# Minibinder design against a bacterial cupin domain-containing protein

Target sequence: MDNINDSNVPNILKKDGVKNSVFDKANQEITHIPDLIKEYPNNSSWSHTLIDTDSNSATLICQLPGEGNRMHYHPNWNEWWYIIDGEWEWDIEGEKKVVKKGDLVFMKKKRKHKITAIGNKPAIRIAVSRYDVEHVYNSSNY

Starting binder sequence: GLSPAERRRAEIDAQISALVARILPLARERDAIADRVYARGLTQLPPEEDAERDRVQARIQPLLDQVVELLRQ

Co-folded model of the target and the binder:
Amino acid sequence: MDNINDSNVPNILKKDGVKNSVFDKANQEITHIPDLIKEYPNNSSWSHTLIDTDSNSATLICQLPGEGNRMHYHPNWNEWWYIIDGEWEWDIEGEKKVVKKGDLVFMKKKRKHKITAIGNKPAIRIAVSRYDVEHVYNSSNY
Amino acid sequence: GLSPAERRRAEIDAQISALVARILPLARERDAIADRVYARGLTQLPPEEDAERDRVQARIQPLLDQVVELLRQ
């Protein structure tokens, strides 16, 4: 019996989210994000961990149109995003919104949300939390 | 007007937008399959629903590949 939680993130990434993730280049003193984005081809979704500490987590994420994350929630930590480019349809417990370049998006823990990249170019965001967030995809009793 | 380069960019963007308009309904169909299963309290997709989702993704992938090719131009 397989659990559909973040403990299986690589398997889940095959079905939604991102195709490639870079974890081992985090915690640089200075990162110029536009240059970092240019290092990635426009041919797949990706993530790049920017900050991974005991008190802060930040990830740069790119998803192509039609890609996104299935409905899920984060059990432990609040998350916020800054939208660097492109757009997503953001479904928060049934209420749909478009988030776009320049928006700051706050996702309270335990609130279910689903996102889909919807524009005519790759959607890029920085996602920030206290620690890396766990994704829970099934209903829970809480 | 537009320079020749600006006209070519606008043509590429319009082609991408048309492809995305075809992708998004399929992406919603793909995601709805998983949402229905997980709404029943299951923790993974049964084989038939997993295959159904994969069949929808197979219809998306050629369109997305075209988007990727246009983005490289």
């Amino acid at each position: 019996m397989d659990n559909i939680n973040d403990s299986n993130v690589p398997n889940i990434l095959k079905k939604d989210g991102v195709k490639n993730s870079v974890f081992d280049k985090a915690n640089q003193e200075i990162t110029h994000i536009p240059d970092l984005i240019k290092e990635y081809p426009n041919n797949s979704s990706w993530s790049h961990t920017l900050i991974d500490t005991d008190s802060n987590s930040a990830t740069l994420i790119c998803q192509l149109p039609g890609e996104g994350n299935r409905m899920h929630y984060h059990p432990n930590w609040n998350e916020w995003w800054y939208i660097i480019d492109g757009e997503w349809e953001w479904d928060i417990e049934g209420e749909k919104k478009v988030v776009k370049k320049g928006d700051l998006v706050f996702m309270k823990k335990k609130r279910k949300h689903k996102i889909t990249a919807i524009g005519n170019k790759p959607a890029i965001r920085i996602a920030v939390s206290r620690y890396d967030v766990e994704h829970v995809y099934n209903s829970s009793n809480y | 007007g537009l320079s020749p380069a600006e006209r070519r960019r606008a043509e590429i963007d319009a082609q991408i937008s048309a492809l995305v308009a075809r992708i998004l309904p399929l992406a919603r169909e793909r995601d709805a399959i998983a949402d229905r299963v997980y709404a029943r309290g299951l923790t993974q997709l049964p084989p038939e629903e997993d295959a159904e989702r994969d069949r929808v993704q197979a219809r998306i992938q050629p369109l997305l590949d075209q988007v990727v090719e246009l983005l490289r131009q």

All structures and changes in binding described here come from computation, not from experiment.

## 1. V20I

V20I is predicted to be strongly deleterious, so the starting design remains the incumbent. On the binder's first helix, V20 packs against target P65. Isoleucine adds just one carbon, yet the model finds no reliable complex, which suggests a snug fit with little spare room.

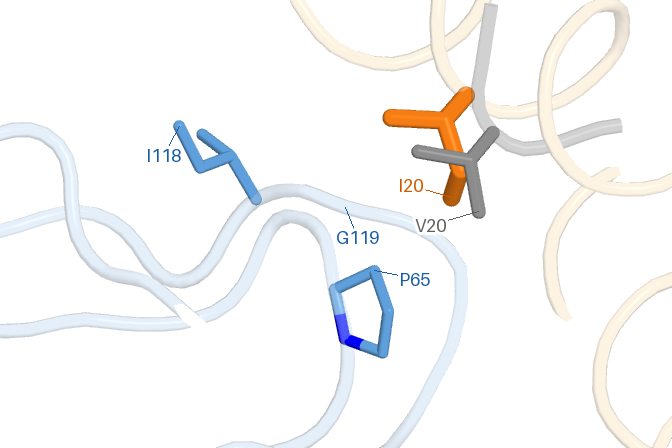
V20I beside target P65, I118 and G119, with the old side chain gray, the new one orange and target residues blue. In every panel, a dashed line is a polar contact in that particular model; some don't hold up in repeat predictions, and the text doesn't count them.

## 2. R28I

With R28I, the binder is much less likely to bind, by the model, and the substitution is dropped. R28, also on helix 1, forms a salt bridge with target E89. Isoleucine has neither the charge nor the reach for that pairing, a plausible reason why no dependable pose emerges.

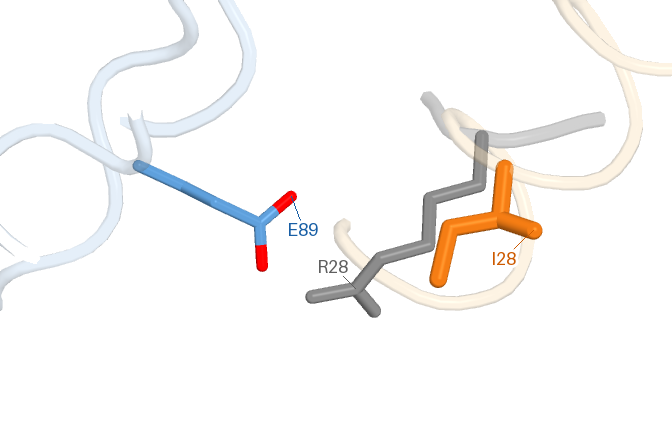
R28I and target E89.

## 3. L64K

L64K is predicted to be beneficial and becomes part of the incumbent. This helix 2 leucine packs against the target's own L64, whereas lysine forms a salt bridge with target E67. Elsewhere, binder D31 gains packing and a salt bridge with target R70, although binder R30 now lies near that same positive charge. The new charge pairs probably outweigh the lost hydrophobic contact.

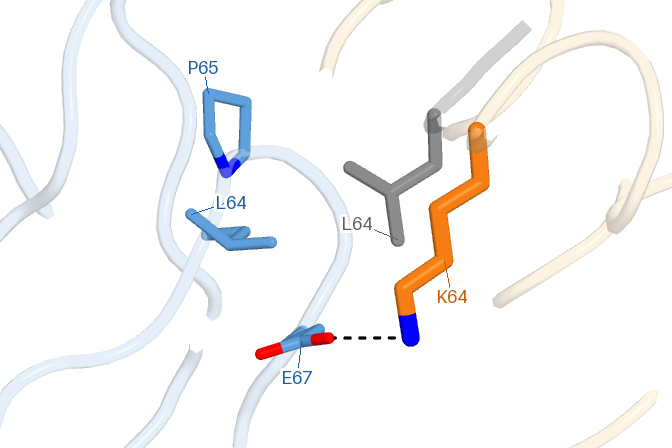
L64K with target L64, P65 and E67.

## 4. Y38I

The model rates Y38I as deleterious, and tyrosine stays. In the incumbent, this helix 1 residue packs against target I4, V9, L13 and Y137 and hydrogen-bonds to the L13 backbone. Isoleucine touches I4, I12 and Y137 instead, and binder A34 loses contact with target R70. A side chain that branches close to the backbone may fit this largely hydrophobic patch poorly.

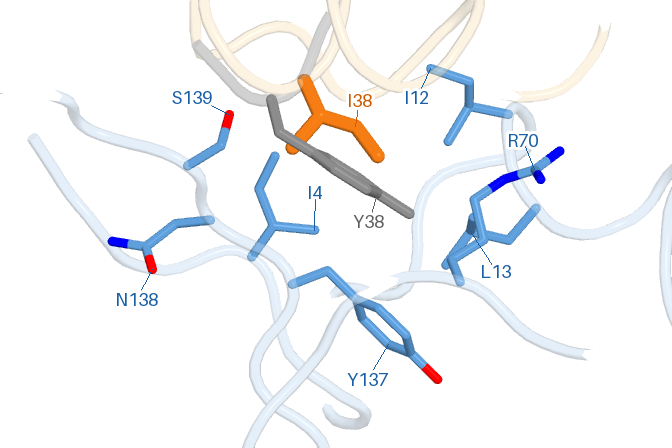
Y38I among target residues including I4, I12, L13 and Y137.

## 5. R30Y

R30Y makes the design far less likely to bind, by the model, and is discarded. R30 on helix 1 sits near the like charge of target R70, but it also packs against target D16 and forms a salt bridge with it. Tyrosine yields no reliable pose, so that attraction may matter more than the repulsion.

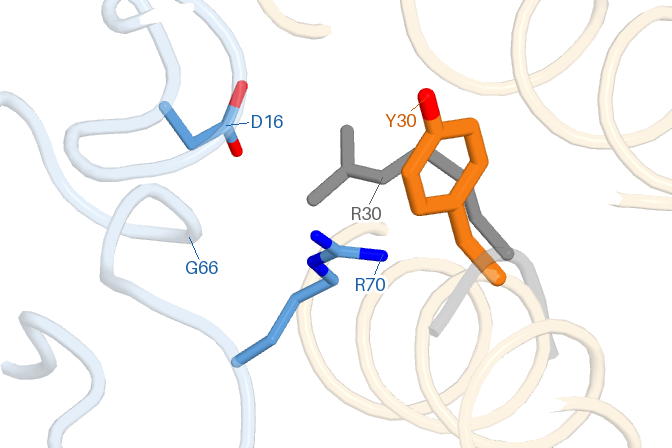
R30Y with target D16, G66 and R70.

## 6. D35N/L71E

Together, D35N/L71E are predicted to be severely deleterious, leaving the incumbent in place. D35 on helix 1 has no consistent target contact, while L71 on helix 2 packs against target N43 and P122. The model cannot place the variant with confidence. Putting a charge at a packing position could be costly, but the two substitutions are not separated here.

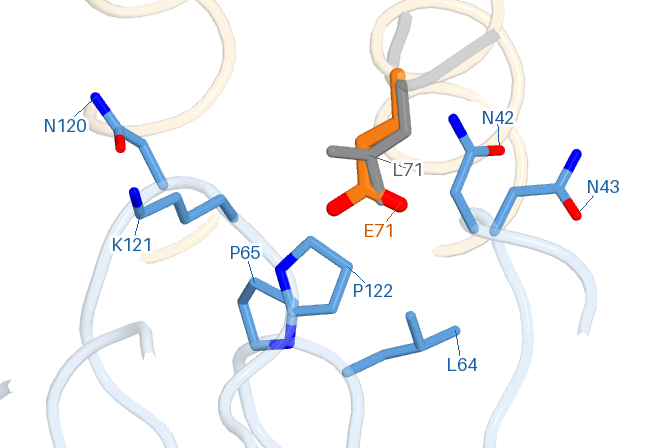
L71E laid onto the earlier design's pose, near target residues including N43, P65 and P122.

## 7. Y38R

Y38R is rejected as much less likely to bind, by the model. No trustworthy pose remains to compare with tyrosine's packing on target I4, V9, L13 and Y137. Arginine would bring a positive charge into nonpolar surroundings close to target R70, and either feature could be unfavorable.

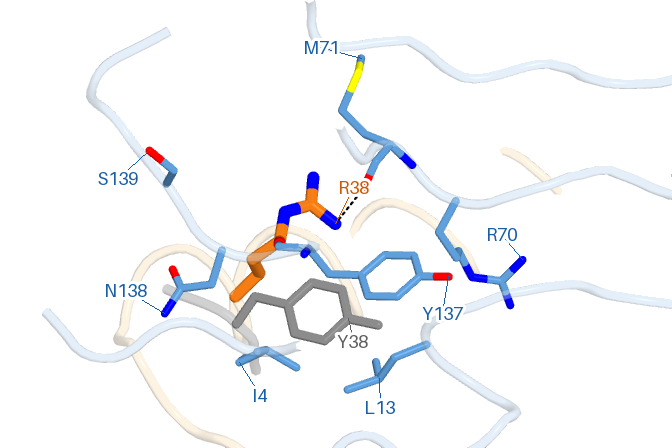
Y38R with target residues including I4, L13, R70 and Y137.

## 8. Y38E

The prediction for Y38E is also strongly deleterious, and the incumbent holds. Glutamate forms a salt bridge with target R70 but gives up tyrosine's packing. Meanwhile, binder D31 loses its own bridge to R70 and its packing on target K114. One new charge pair seems a poor exchange for hydrophobic contact and an existing pair.

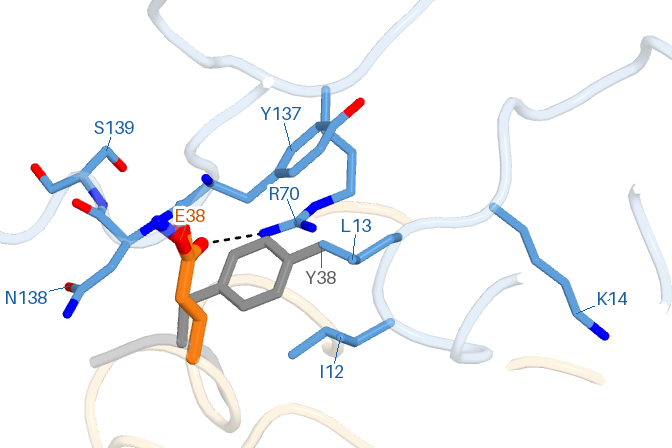
Y38E with target residues including L13, R70 and Y137.

## 9. S17L

By the model, S17L leaves the binder far less likely to bind, so serine is kept. S17 on helix 1 only grazes target N120, whereas leucine packs against G119 and N120, and binder D13 gains a hydrogen bond to N120. Farther along the binder, however, A34, Y38 and T43 lose interactions with target R70, the L13 backbone and N8, respectively. Extra bulk at one end may tilt the helix away at the other.

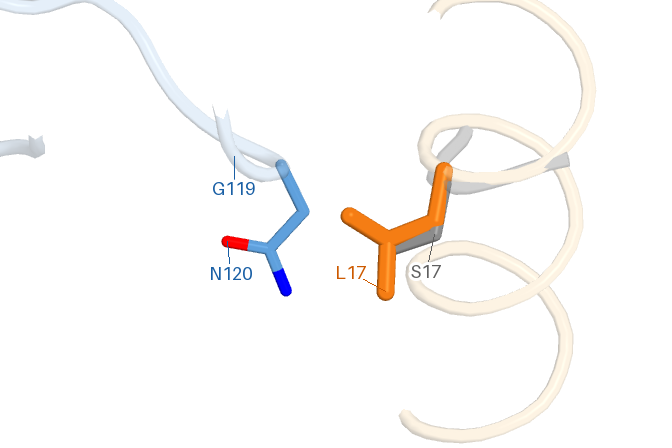
S17L beside target G119 and N120.

## 10. R53E

R53E is predicted to be highly deleterious and is not retained. R53 on helix 2 packs against target I12, while glutamate makes no lasting contact. Binder R30 also loses its salt bridge to target D16, and binder D31 its packing on target R70. The charge reversal may unsettle this neighborhood of charged residues.

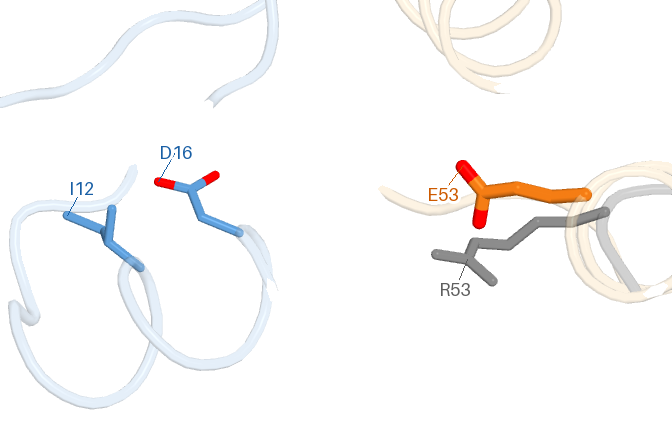
R53E with target I12 and D16.

## 11. R28V/T43G

R28V/T43G fails to displace the incumbent, being much less likely to bind, by the model. Valine cannot form the salt bridge to target E89, and glycine removes the side chain of a loop residue that packs against target I4, N8 and V9. No convincing complex is found. Since replacing R28 alone did comparable harm in trial 2, this says little about T43.

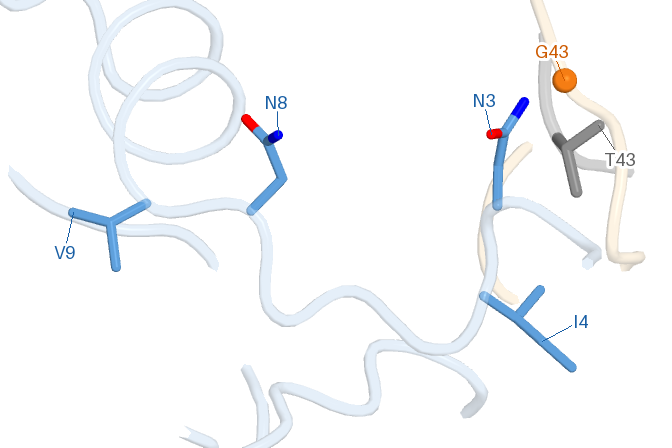
T43G with target N3, I4, N8 and V9.

## 12. R30N/L45F/K64Q

The combination R30N/L45F/K64Q is predicted to be strongly deleterious and is set aside. It removes the charges that pair with target D16 and E67, and enlarges a loop leucine that packs against target I12 and L13. The pose becomes uncertain, and any of the three could contribute.

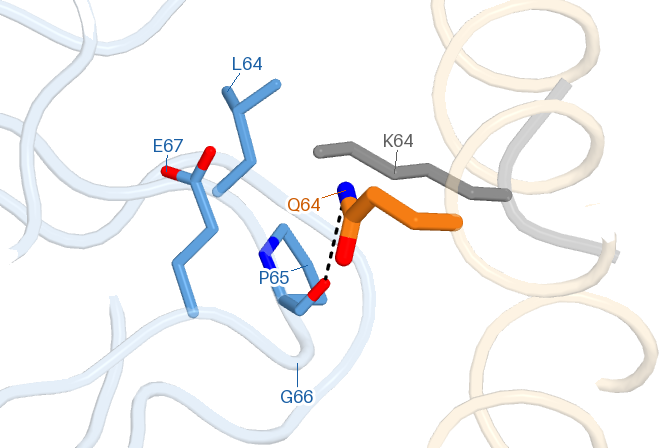
K64Q with target L64, P65, G66 and E67.

## 13. R53F/K64L

With R53F/K64L, the design is less likely to bind, by the model, so neither is kept. Phenylalanine packs against target K15 rather than I12, and the restored leucine trades the E67 salt bridge for packing on target L64. Binder D50 and D54 gain bridges to K15, but binder R30 loses its bridge to target D16. Undoing trial 3 may explain the decline, leaving the effect of F53 unclear.

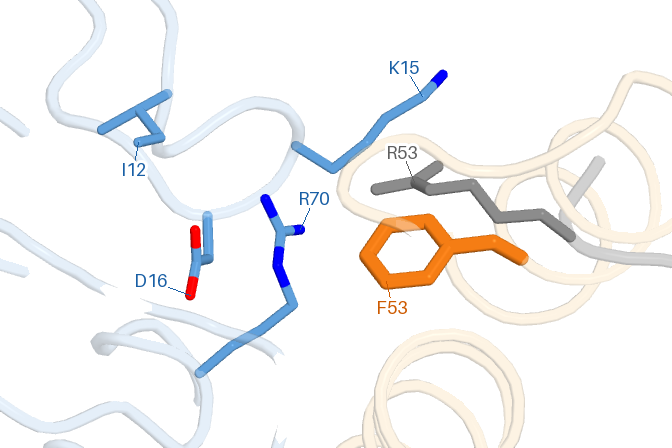
R53F with target I12, K15, D16 and R70.

## 14. V37A/Y38L

V37A/Y38L is predicted to be beneficial, and both join K64 in the incumbent. V37 on helix 1 only brushes target L13, and alanine makes no regular contact. L38 gives up tyrosine's hydrogen bond but packs against target V9, I12, R70 and Y137. Binder D35 and R53 gain hydrogen bonds to the backbones of target M71 and I12, respectively, although binder A34 and T43 lose some packing. Leucine may fit better than isoleucine because it branches farther out, but V37A could share the credit.

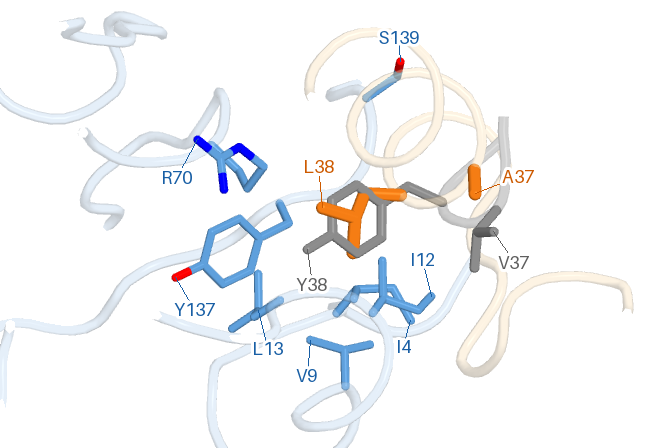
Y38L and V37A among target residues including V9, I12, R70 and Y137.

## 15. I16H/D35Q

The model finds I16H/D35Q far less likely to bind, and the incumbent stands. I16 on helix 1 packs against target N120, and D35 now hydrogen-bonds to the target M71 backbone. A polar ring at 16 or a longer, neutral side chain at 35 could disrupt these contacts, but without a reliable pose the cause stays open.

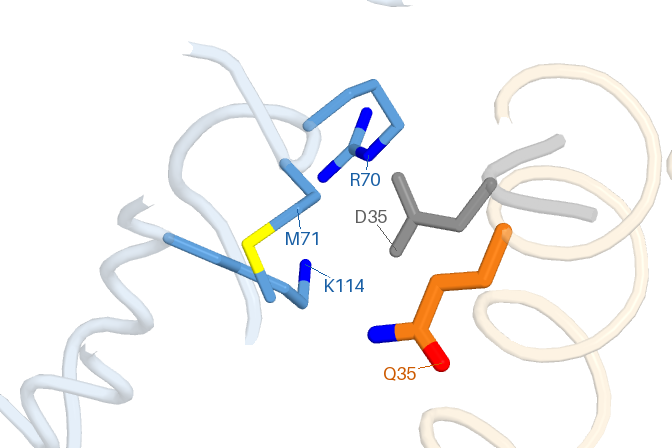
D35Q laid onto the earlier design's pose, with target R70, M71 and K114.

## 16. D13Q/L38N/A39Y

Predicted to be deleterious, D13Q/L38N/A39Y is not carried forward. All three lie on helix 1. Q13 packs against target N120, which aspartate hardly reaches, and Y39 packs against target S139 and S140 in place of alanine's backbone hydrogen bond to S139. N38 touches target I4 and Y137 and hydrogen-bonds to R70, but loses V9 and I12. Binder A27 and R30 also lose hold of target G66. A polar residue at 38 may be the liability, though it is not tested alone.

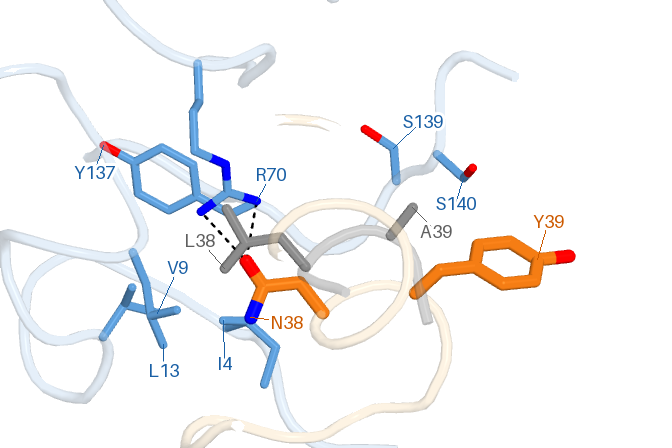
L38N and A39Y with target residues including I4, R70, Y137, S139 and S140.

## 17. A34D/V68A/L71F

A34D/V68A/L71F makes the binder more likely to bind, by the model, and all three enter the incumbent. On helix 1, A34 scarcely meets target I12 and R70, whereas aspartate packs against R70 and forms a salt bridge with it. On helix 2, A68 preserves valine's contact with target N43. F71 keeps leucine's packing on target N43 and P122, adds L64, P65, N120 and K121, and makes a backbone hydrogen bond to N42. These gains seem to outweigh binder R53 nearing the like charge of target R70 and binder T43 leaving target V9, though no single substitution can be credited.

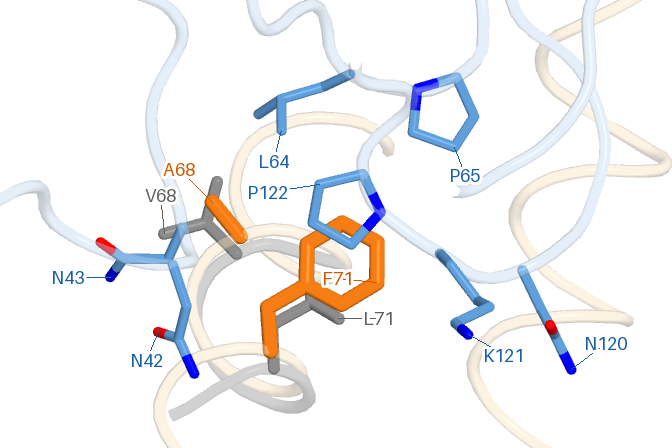
L71F and V68A with target N42, N43, L64, P65, N120, K121 and P122.

## What the target wants from a binder

The best design carries A34D/V37A/Y38L/K64/A68/F71, with the last three arising from L64K/V68A/L71F. It has a confidently modelled interface and is predicted to be far more likely to bind than the starting design.

Final binder sequence: GLSPAERRRAEIDAQISALVARILPLARERDAIDDRALARGLTQLPPEEDAERDRVQARIQPLKDQVAELFRQ

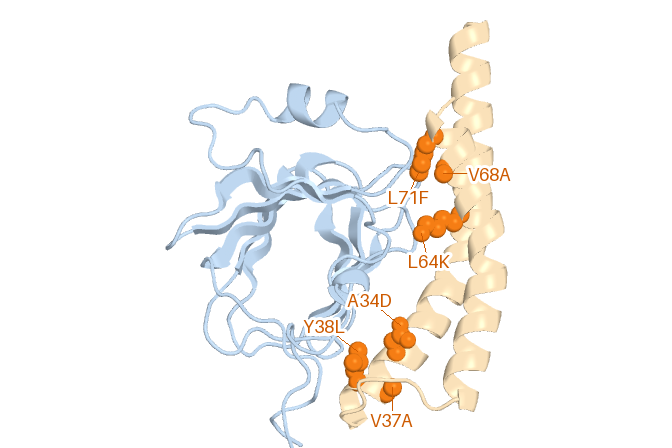
The final complex, with the target pale blue, the binder pale orange and side chains that differ from the start as orange spheres.

The predictions favor matched charges: binder R28, R30 and K64 opposite target E89, D16 and E67, with binder D31 and D34 at target R70 and D31 also reaching K114. Around these, they favor close nonpolar packing: binder V20 on target P65, leucine at 38 against the target's I4, L13 and Y137 patch, and phenylalanine at 71 near target P65 and P122. Support for D34, L38 and F71 comes only from combined substitutions.

The same predictions argue against extra bulk at binder positions 17 and 20, removing the positive charge at 28, 30 or 64, reversing it at 53, and placing isoleucine or a charged residue at 38. A new contact appears worthwhile only when enough of the surrounding interface survives it.